User: The target is a PKD domain-containing protein from Reichenbachiella.

Target sequence: MFMKYLVVLILGVFVNNSVAQTSDYDSVYLLNNCVVLDAKESIQADRADLIYKWTFANDTIKYGEVAAHCYDSLGTYDIVLSVIDPQANALFEEEWLFQVTIAENYRLSFELQRQGSNIISAIPTLSFQNAPNRIGYFWDFGDGKFATGEEVEHEYLQEGRYHVRLLAKVEGQDQIINLSLNRTIVIEGDEDI

Starting minibinder: DDDELRLFRARDENDNLLGYALFEQDENGTFTLLKEGTVLPGYRIIIFPDDDDDDYDAYLYPR

The two are predicted to dock like this:
Amino acid sequence: MFMKYLVVLILGVFVNNSVAQTSDYDSVYLLNNCVVLDAKESIQADRADLIYKWTFANDTIKYGEVAAHCYDSLGTYDIVLSVIDPQANALFEEEWLFQVTIAENYRLSFELQRQGSNIISAIPTLSFQNAPNRIGYFWDFGDGKFATGEEVEHEYLQEGRYHVRLLAKVEGQDQIINLSLNRTIVIEGDEDI
Amino acid sequence: DDDELRLFRARDENDNLLGYALFEQDENGTFTLLKEGTVLPGYRIIIFPDDDDDDYDAYLYPR
Repeated sequence: MFMKYLVVLILGVFVNNSVAQTSDYDSVYLLNNCVVLDAKESIQADRADLIYKWTFANDTIKYGEVAAHCYDSLGTYDIVLSVIDPQANALFEEEWLFQVTIAENYRLSFELQRQGSNIISAIPTLSFQNAPNRIGYFWDFGDGKFATGEEVEHEYLQEGRYHVRLLAKVEGQDQIINLSLNRTIVIEGDEDI
Repeated sequence: DDDELRLFRARDENDNLLGYALFEQDENGTFTLLKEGTVLPGYRIIIFPDDDDDDYDAYLYPR
């Protein structure tokens, strides 16, 4: 017996990303822990006289050419499609196996607010669907000075172009994810006359 | 002054020393990097607060 193997990449896949940019992420879509599968799309089946049986995690069974399922937690899950021909009086001996990965898509950003010509407030933001257990922040202000935490105030002692880098250690439910991004800021003297 | 010298070390899972960073921390919590060394060129020590605000975990990360 031969199992036909069709891999359909319907993914909210979050690949570990150690570098990110402010605000302009190409989204890796997380489907709210839910997937929708269509037998016409997945196995090119278009016979309406067949019975389509989808088996999801915890032996949840759904019937129809299109089925949707939502998972309670992150992970990789198997989905089995069994196609049954009630008219032929024959058992289907082939089943299709699909794998879906449900992963958290964290998005890091930060804002630099000027408090004066040479003083900034650095404010991080992490977007998530499921709250992480813990988040740590590390700032590199590009002038040989560093800080940890949220809402950090920093004074530049000289004019110049500085690369401000934020690193976030995100302790998720099942994994630790490191994110970073940077922005350039220009510090000018009080020459605005 | 009120500044405090802080030495951080990063190690791998086998407890091998991967790098160090010597900071001076002022009363506002700002760190000034005084000296560093790593076994990997192009890497730097970064630090994150531990469960206690007075403690930090240290890691290597690309510059």

Advisor: Every structure and binding change discussed here is computed by a model, not measured.

User: How does the binder replacement Thr32Tyr fare?

Advisor: It scores far below the starting design, which remains the incumbent. Thr32, on the binder's third strand, hydrogen-bonds to the target's Lys145. A bulky ring may not fit where that small side chain sits, but this candidate has no reliable predicted placement to confirm it.

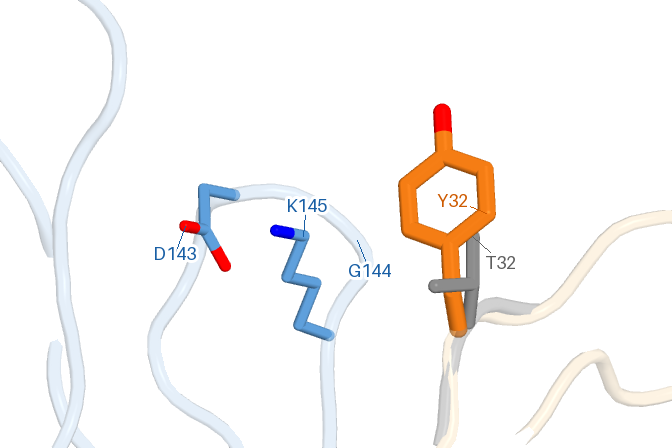
Thr32Tyr, with the old side chain in gray, the new one in orange, and target Asp143, Gly144 and Lys145 in blue. Here and below, any dashes link polar atoms that lie close in one sampled model; some don't hold up in repeat predictions, and the text doesn't count them.

User: What about Tyr59Glu, on the fifth strand?

Advisor: This candidate comes out ahead in the prediction and becomes the incumbent. Tyrosine rests against the target's Lys169 and hydrogen-bonds to it. Glutamate keeps the packing, forms a salt bridge with that lysine and adds a hydrogen bond to target Asn178. Pairing opposite charges plausibly explains the gain.

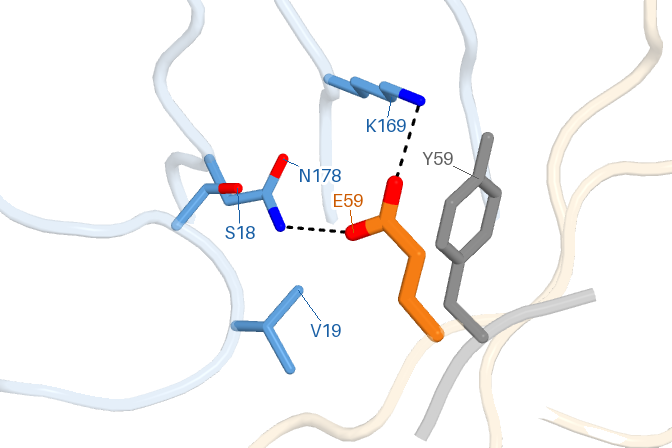
Tyr59Glu beside target Lys169 and Asn178.

User: And Arg44Val together with Phe48Asp?

Advisor: The pair is predicted to destabilize the complex greatly and is dropped. On the fourth strand, Arg44 forms a salt bridge with target Asp140 and touches Phe146, while Phe48 covers the target from Gly136 to Phe138 and Leu167 to Lys169. The new contacts are uncertain. Burying a carboxylate in that largely nonpolar patch is probably costly, though either replacement could contribute.

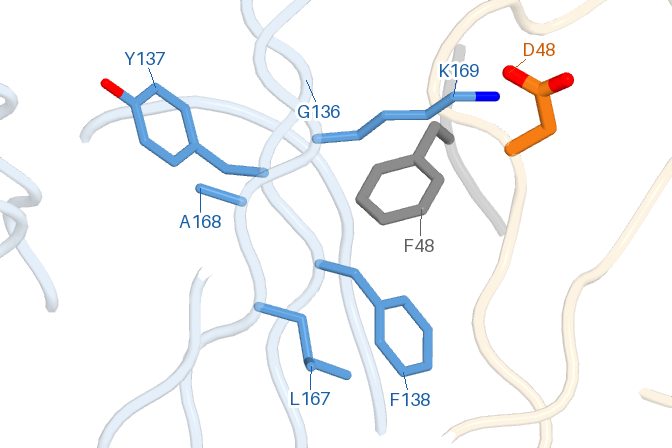
Phe48Asp among target Tyr137, Phe138, Leu167 and Lys169.

User: What happens with Ile46Phe and Ile47Phe on that strand?

Advisor: They score below the incumbent, so both isoleucines stay. The rings meet the same target residues as before: Phe138 and Leu167 from position 46, Phe138 and Thr148 from 47. Elsewhere, binder Tyr56 and Glu59 lose packing, and Tyr61 loses its hydrogen bond to target Ser180. The added bulk may displace the neighboring strand.

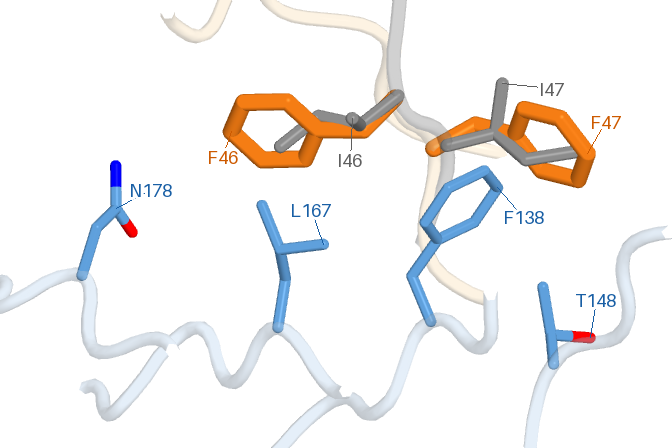
Ile46Phe and Ile47Phe with target Phe138, Thr148 and Leu167.

User: Suppose Ile47Phe comes with Tyr20Trp.

Advisor: That candidate scores above the incumbent, and both replacements carry forward. Position 20, on the second strand, makes no lasting target contact with either residue, and Phe47 lies against target Phe138 and Thr148 as isoleucine does. Binder Asp57 even loses a salt bridge to target Lys169 and sits near the like-charged Glu171. These contacts do not explain the gain.

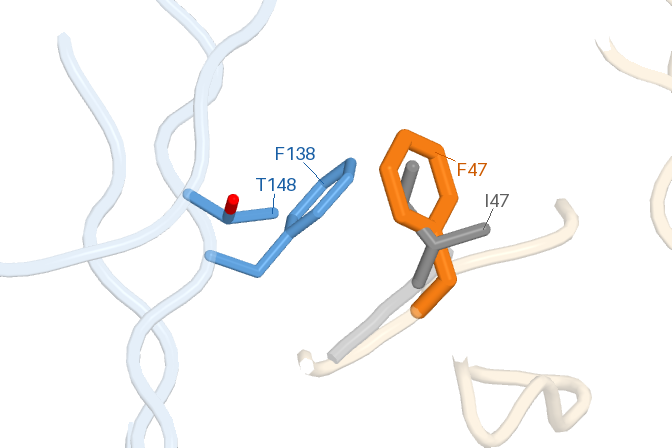
Ile47Phe next to target Phe138 and Thr148.

User: What does Phe48Gln do alone?

Advisor: It falls far behind in the prediction and is discarded. The model cannot settle on how this candidate docks. Phenylalanine spreads across the target patch around Phe138 and Leu167, and a flexible, polar amide presumably cannot replace that broad hydrophobic face. This time the loss belongs to position 48 alone.

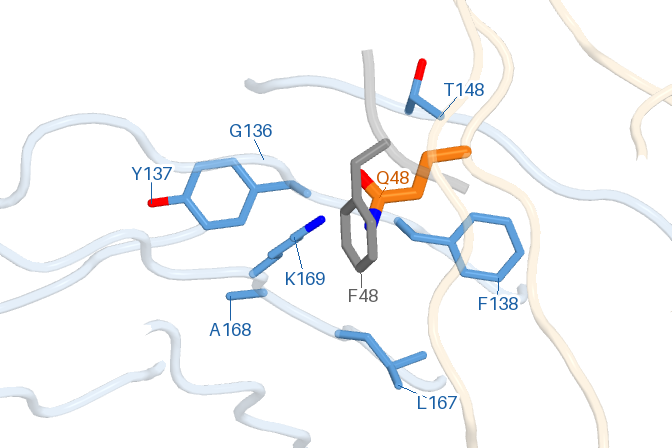
Phe48Gln laid onto the earlier design's pose, with target Tyr137, Phe138, Leu167 and Lys169.

User: How about Glu59Phe plus Tyr61Phe?

Advisor: The candidate scores far below the incumbent, which stands. On the fifth strand, Glu59 engages target Lys169 and Asn178, while Tyr61 leans on target Leu167 and hydrogen-bonds to Ser180. Phenylalanine side chains can make none of those polar bonds. That is a likely cause, although no trustworthy arrangement emerges to check it against.

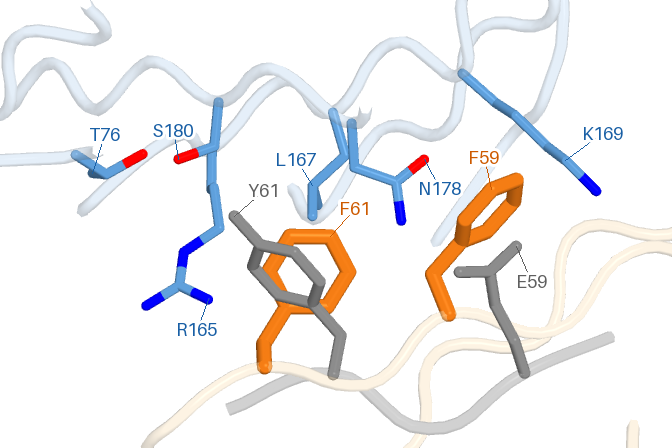
Glu59Phe and Tyr61Phe laid onto the earlier design's pose, near target Leu167, Lys169, Asn178 and Ser180.

User: And Tyr56Leu, also on the fifth strand?

Advisor: It is predicted to destabilize the complex, so tyrosine stays. Tyr56 rests on the target's Thr148, whereas leucine finds no consistent partner. The shorter side chain probably lacks the reach of the ring.

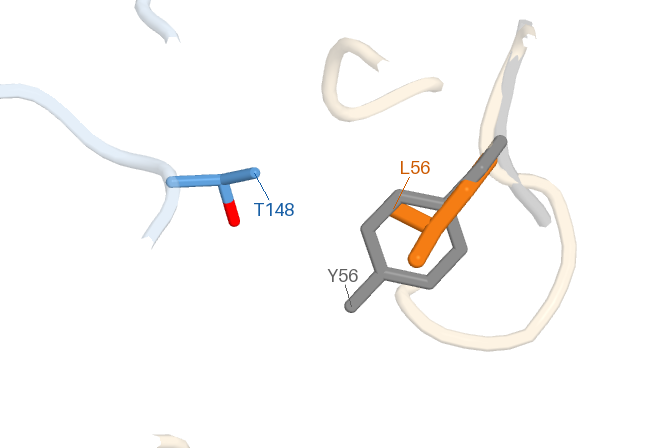
Tyr56Leu with target Thr148.

User: Where does Ile46Val land?

Advisor: It scores about level with the incumbent and is not adopted. Isoleucine touches target Phe138 here, and valine touches both Phe138 and Leu167. A smaller branched hydrophobic residue seems sufficient, with no evident advantage.

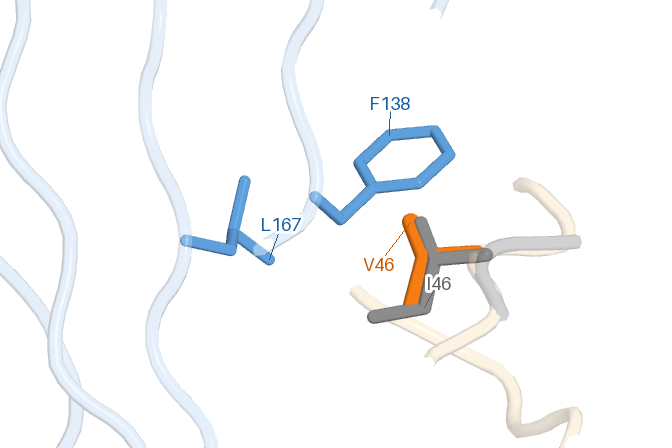
Ile46Val beside target Phe138 and Leu167.

User: What of Ile46Tyr with Glu59Asp?

Advisor: They come out behind in the prediction, and neither is kept. Tyr46 retains contact with target Phe138, adds Leu167 and hydrogen-bonds to Asn178. Asp59, however, loses glutamate's bonds to target Lys169 and Asn178, and binder Tyr61 loses its hydrogen bond to target Ser180. Aspartate may be too short despite having the same charge, though the tyrosine's bulk could also matter.

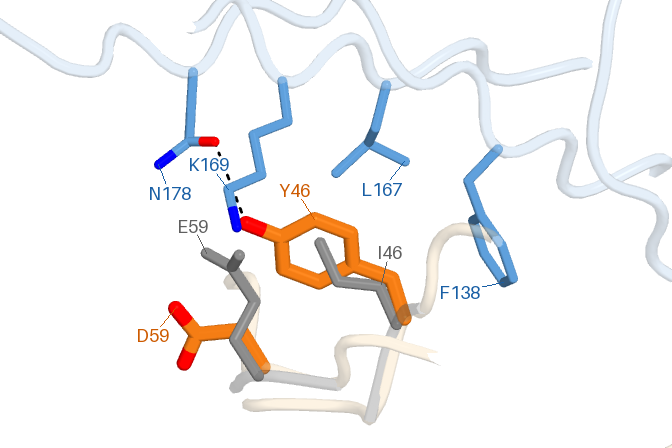
Ile46Tyr and Glu59Asp with target Phe138, Leu167, Lys169 and Asn178.

User: How do Thr30Phe and Asp50Gln compare with the incumbent?

Advisor: They score below it and are set aside. On the third strand, position 30 trades the target's Lys145 for Phe141, Ala147, Val152 and His154. In a binder loop, Asp50's salt bridge with target Arg134 gives way to a glancing touch from glutamine. The new packing may be unhelpful, or simply outweighed by the lost charge.

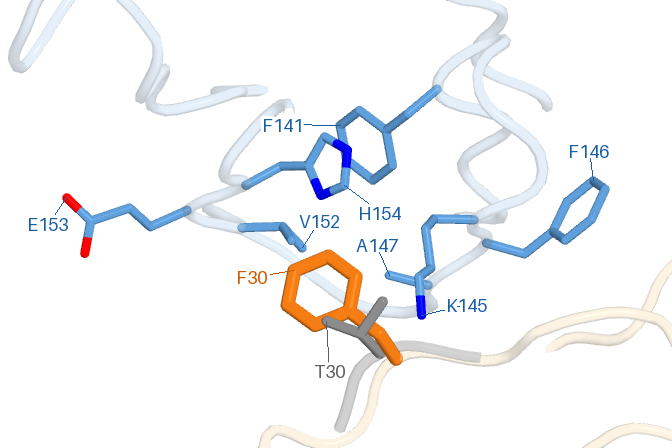
Thr30Phe among target Phe141, Lys145, Ala147, Val152 and His154.

User: And Pro49Glu with Asp57Asn?

Advisor: This pair is predicted to destabilize the complex, leaving the incumbent in place. Glu49, on the fourth strand, still touches target Thr148. Asn57, on the fifth, escapes the like charge of target Glu171 but gives up a salt bridge with Arg134. Binder Phe48 also loses target Leu167 and Ala168, and Pro62 its backbone bond to target Arg165. Proline's rigidity may help position the adjacent Phe48.

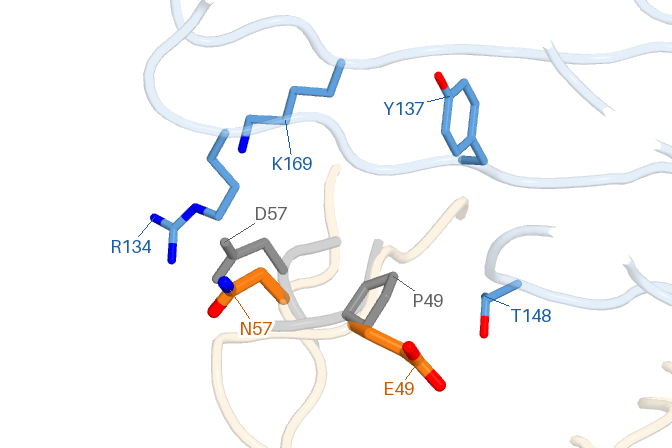
Pro49Glu and Asp57Asn with target Arg134, Thr148 and Lys169.

User: What if Arg44Met accompanies Ile46Val?

Advisor: The candidate comes out ahead in the prediction and takes over as incumbent. Met44 gives up the salt bridge to target Asp140 but stays against Phe146, an aromatic partner well suited to methionine. Val46 touches target Leu167 as well as Phe138, and binder Asp57 regains its salt bridge to target Lys169. Since valine alone makes little difference, methionine probably drives the gain, perhaps in cooperation with it.

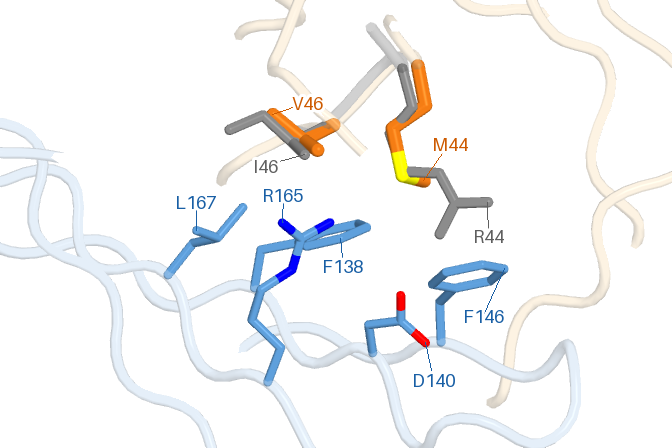
Arg44Met and Ile46Val with target Phe138, Asp140, Phe146 and Leu167.

User: What about the loop replacements Asp50Thr and Asp52Glu?

Advisor: Together they are predicted to stabilize the complex, and both join the incumbent. Thr50 only grazes target Arg134, where aspartate forms a salt bridge, and position 52 has no persistent target contact before or after. The contacts leave this improvement unexplained.

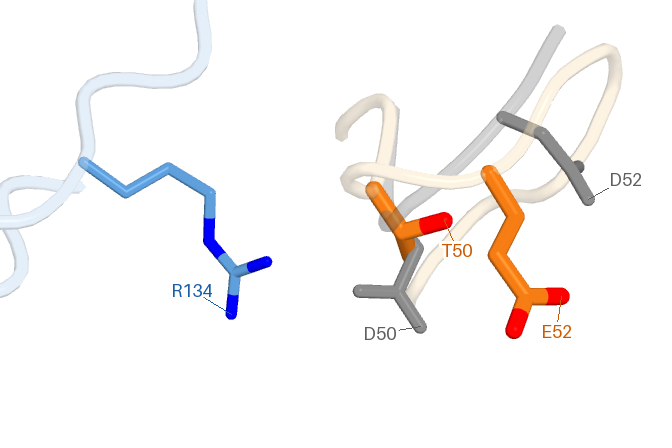
Asp50Thr and Asp52Glu with target Arg134.

User: How does Phe47Leu with Asp57Glu fare?

Advisor: It scores far below the incumbent and is dropped. Leu47 keeps target Phe138 but no longer reaches Thr148. Glu57 preserves the salt bridge to target Lys169 and avoids Glu171, which looks harmless. Binder Met44, Val46 and Phe48 all lose some packing, suggesting that the fourth strand sits less snugly, though neither replacement can be singled out.

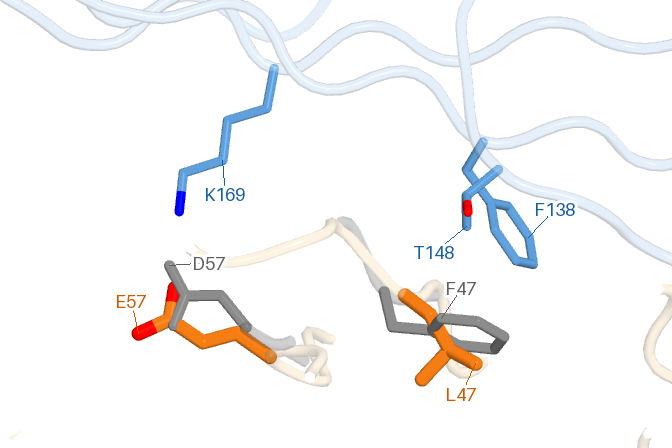
Phe47Leu and Asp57Glu with target Phe138, Thr148 and Lys169.

User: And restoring starting residues with Phe47Ile and Glu59Tyr?

Advisor: That comes out behind in the prediction, so Phe47 and Glu59 remain. Ile47 still meets target Phe138 and Thr148. Tyr59 packs and hydrogen-bonds at target Lys169, but the salt bridge and the bond to Asn178 disappear, as does binder Asp57's bridge to that lysine. Met44 and Val46 lose packing too. This fits the earlier preference for glutamate at 59.

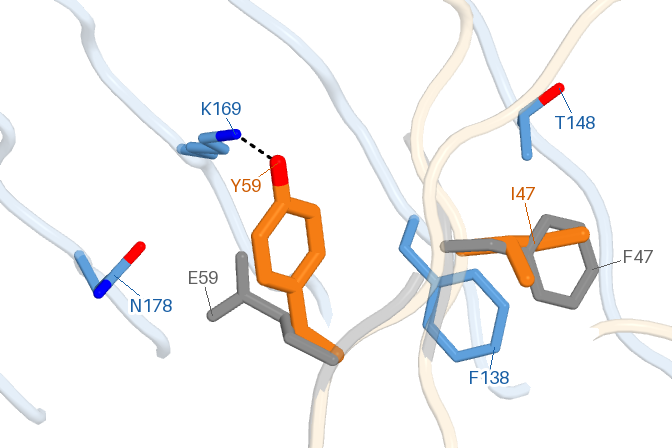
Phe47Ile and Glu59Tyr with target Phe138, Thr148, Lys169 and Asn178.

User: What do Tyr56His and Pro62Asp do?

Advisor: They are predicted to destabilize the complex severely, and the incumbent holds. Like leucine earlier, His56 loses contact with target Thr148. Asp62, on the fifth strand, keeps the backbone hydrogen bond to target Arg165, but binder Arg63 loses its own, while Tyr61 gains contact with target Asn178. Shorter reach at 56 and a shifted chain end may both contribute.

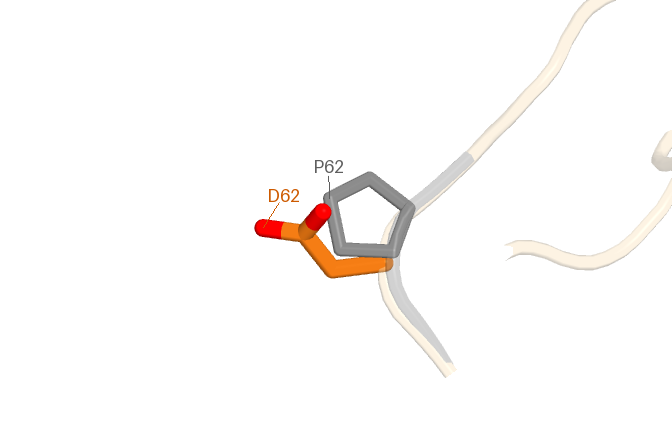
Pro62Asp, with no target residue close enough to be drawn.

User: Which design is best overall?

Advisor: The incumbent carrying Tyr20Trp, Arg44Met, Ile46Val, Ile47Phe, Asp50Thr, Asp52Glu and Tyr59Glu. It scores far above the start, and its interface is predicted with confidence.

Final sequence: DDDELRLFRARDENDNLLGWALFEQDENGTFTLLKEGTVLPGYMIVFFPTDEDDDYDAELYPR

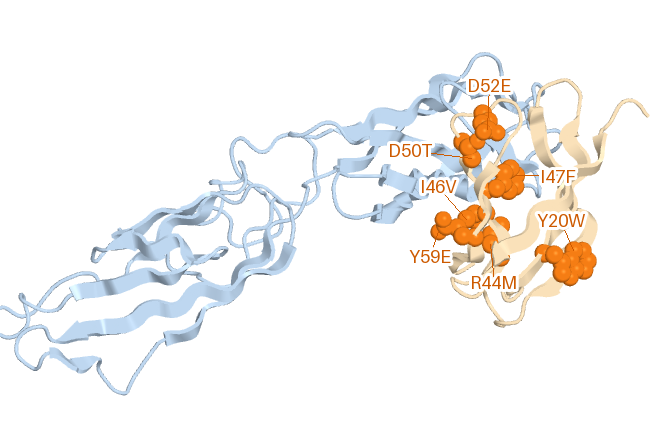
The whole final complex, with the target pale blue, the binder pale orange and side chains that differ from the start as orange spheres.

User: What does this target want from a binder?

Advisor: The predictions favor a hydrophobic fourth strand over the target's Phe138, Phe146 and Leu167. On the binder, that means phenylalanine at 48, compact valine or isoleucine at 46, probably methionine at 44, and residues such as Phe47 and Tyr56 that reach target Thr148.

Around that core, they favor glutamate at 59 for target Lys169 and Asn178, and small, polar threonine at 32 for target Lys145. The best design also keeps backbone hydrogen bonds from Phe31 to target Phe146 and from Pro62 and Arg63 to target Arg165, plus salt bridges from Asp51 to target Arg134 and Asp57 to target Lys169.

They disfavor a polar residue at 48, a bulky ring at 32 and a shorter side chain at 56. Paired replacements also suggest, less firmly, avoiding aromatics at 46, leucine at 47, aspartate or phenylalanine at 59, and removal of the prolines at 49 and 62.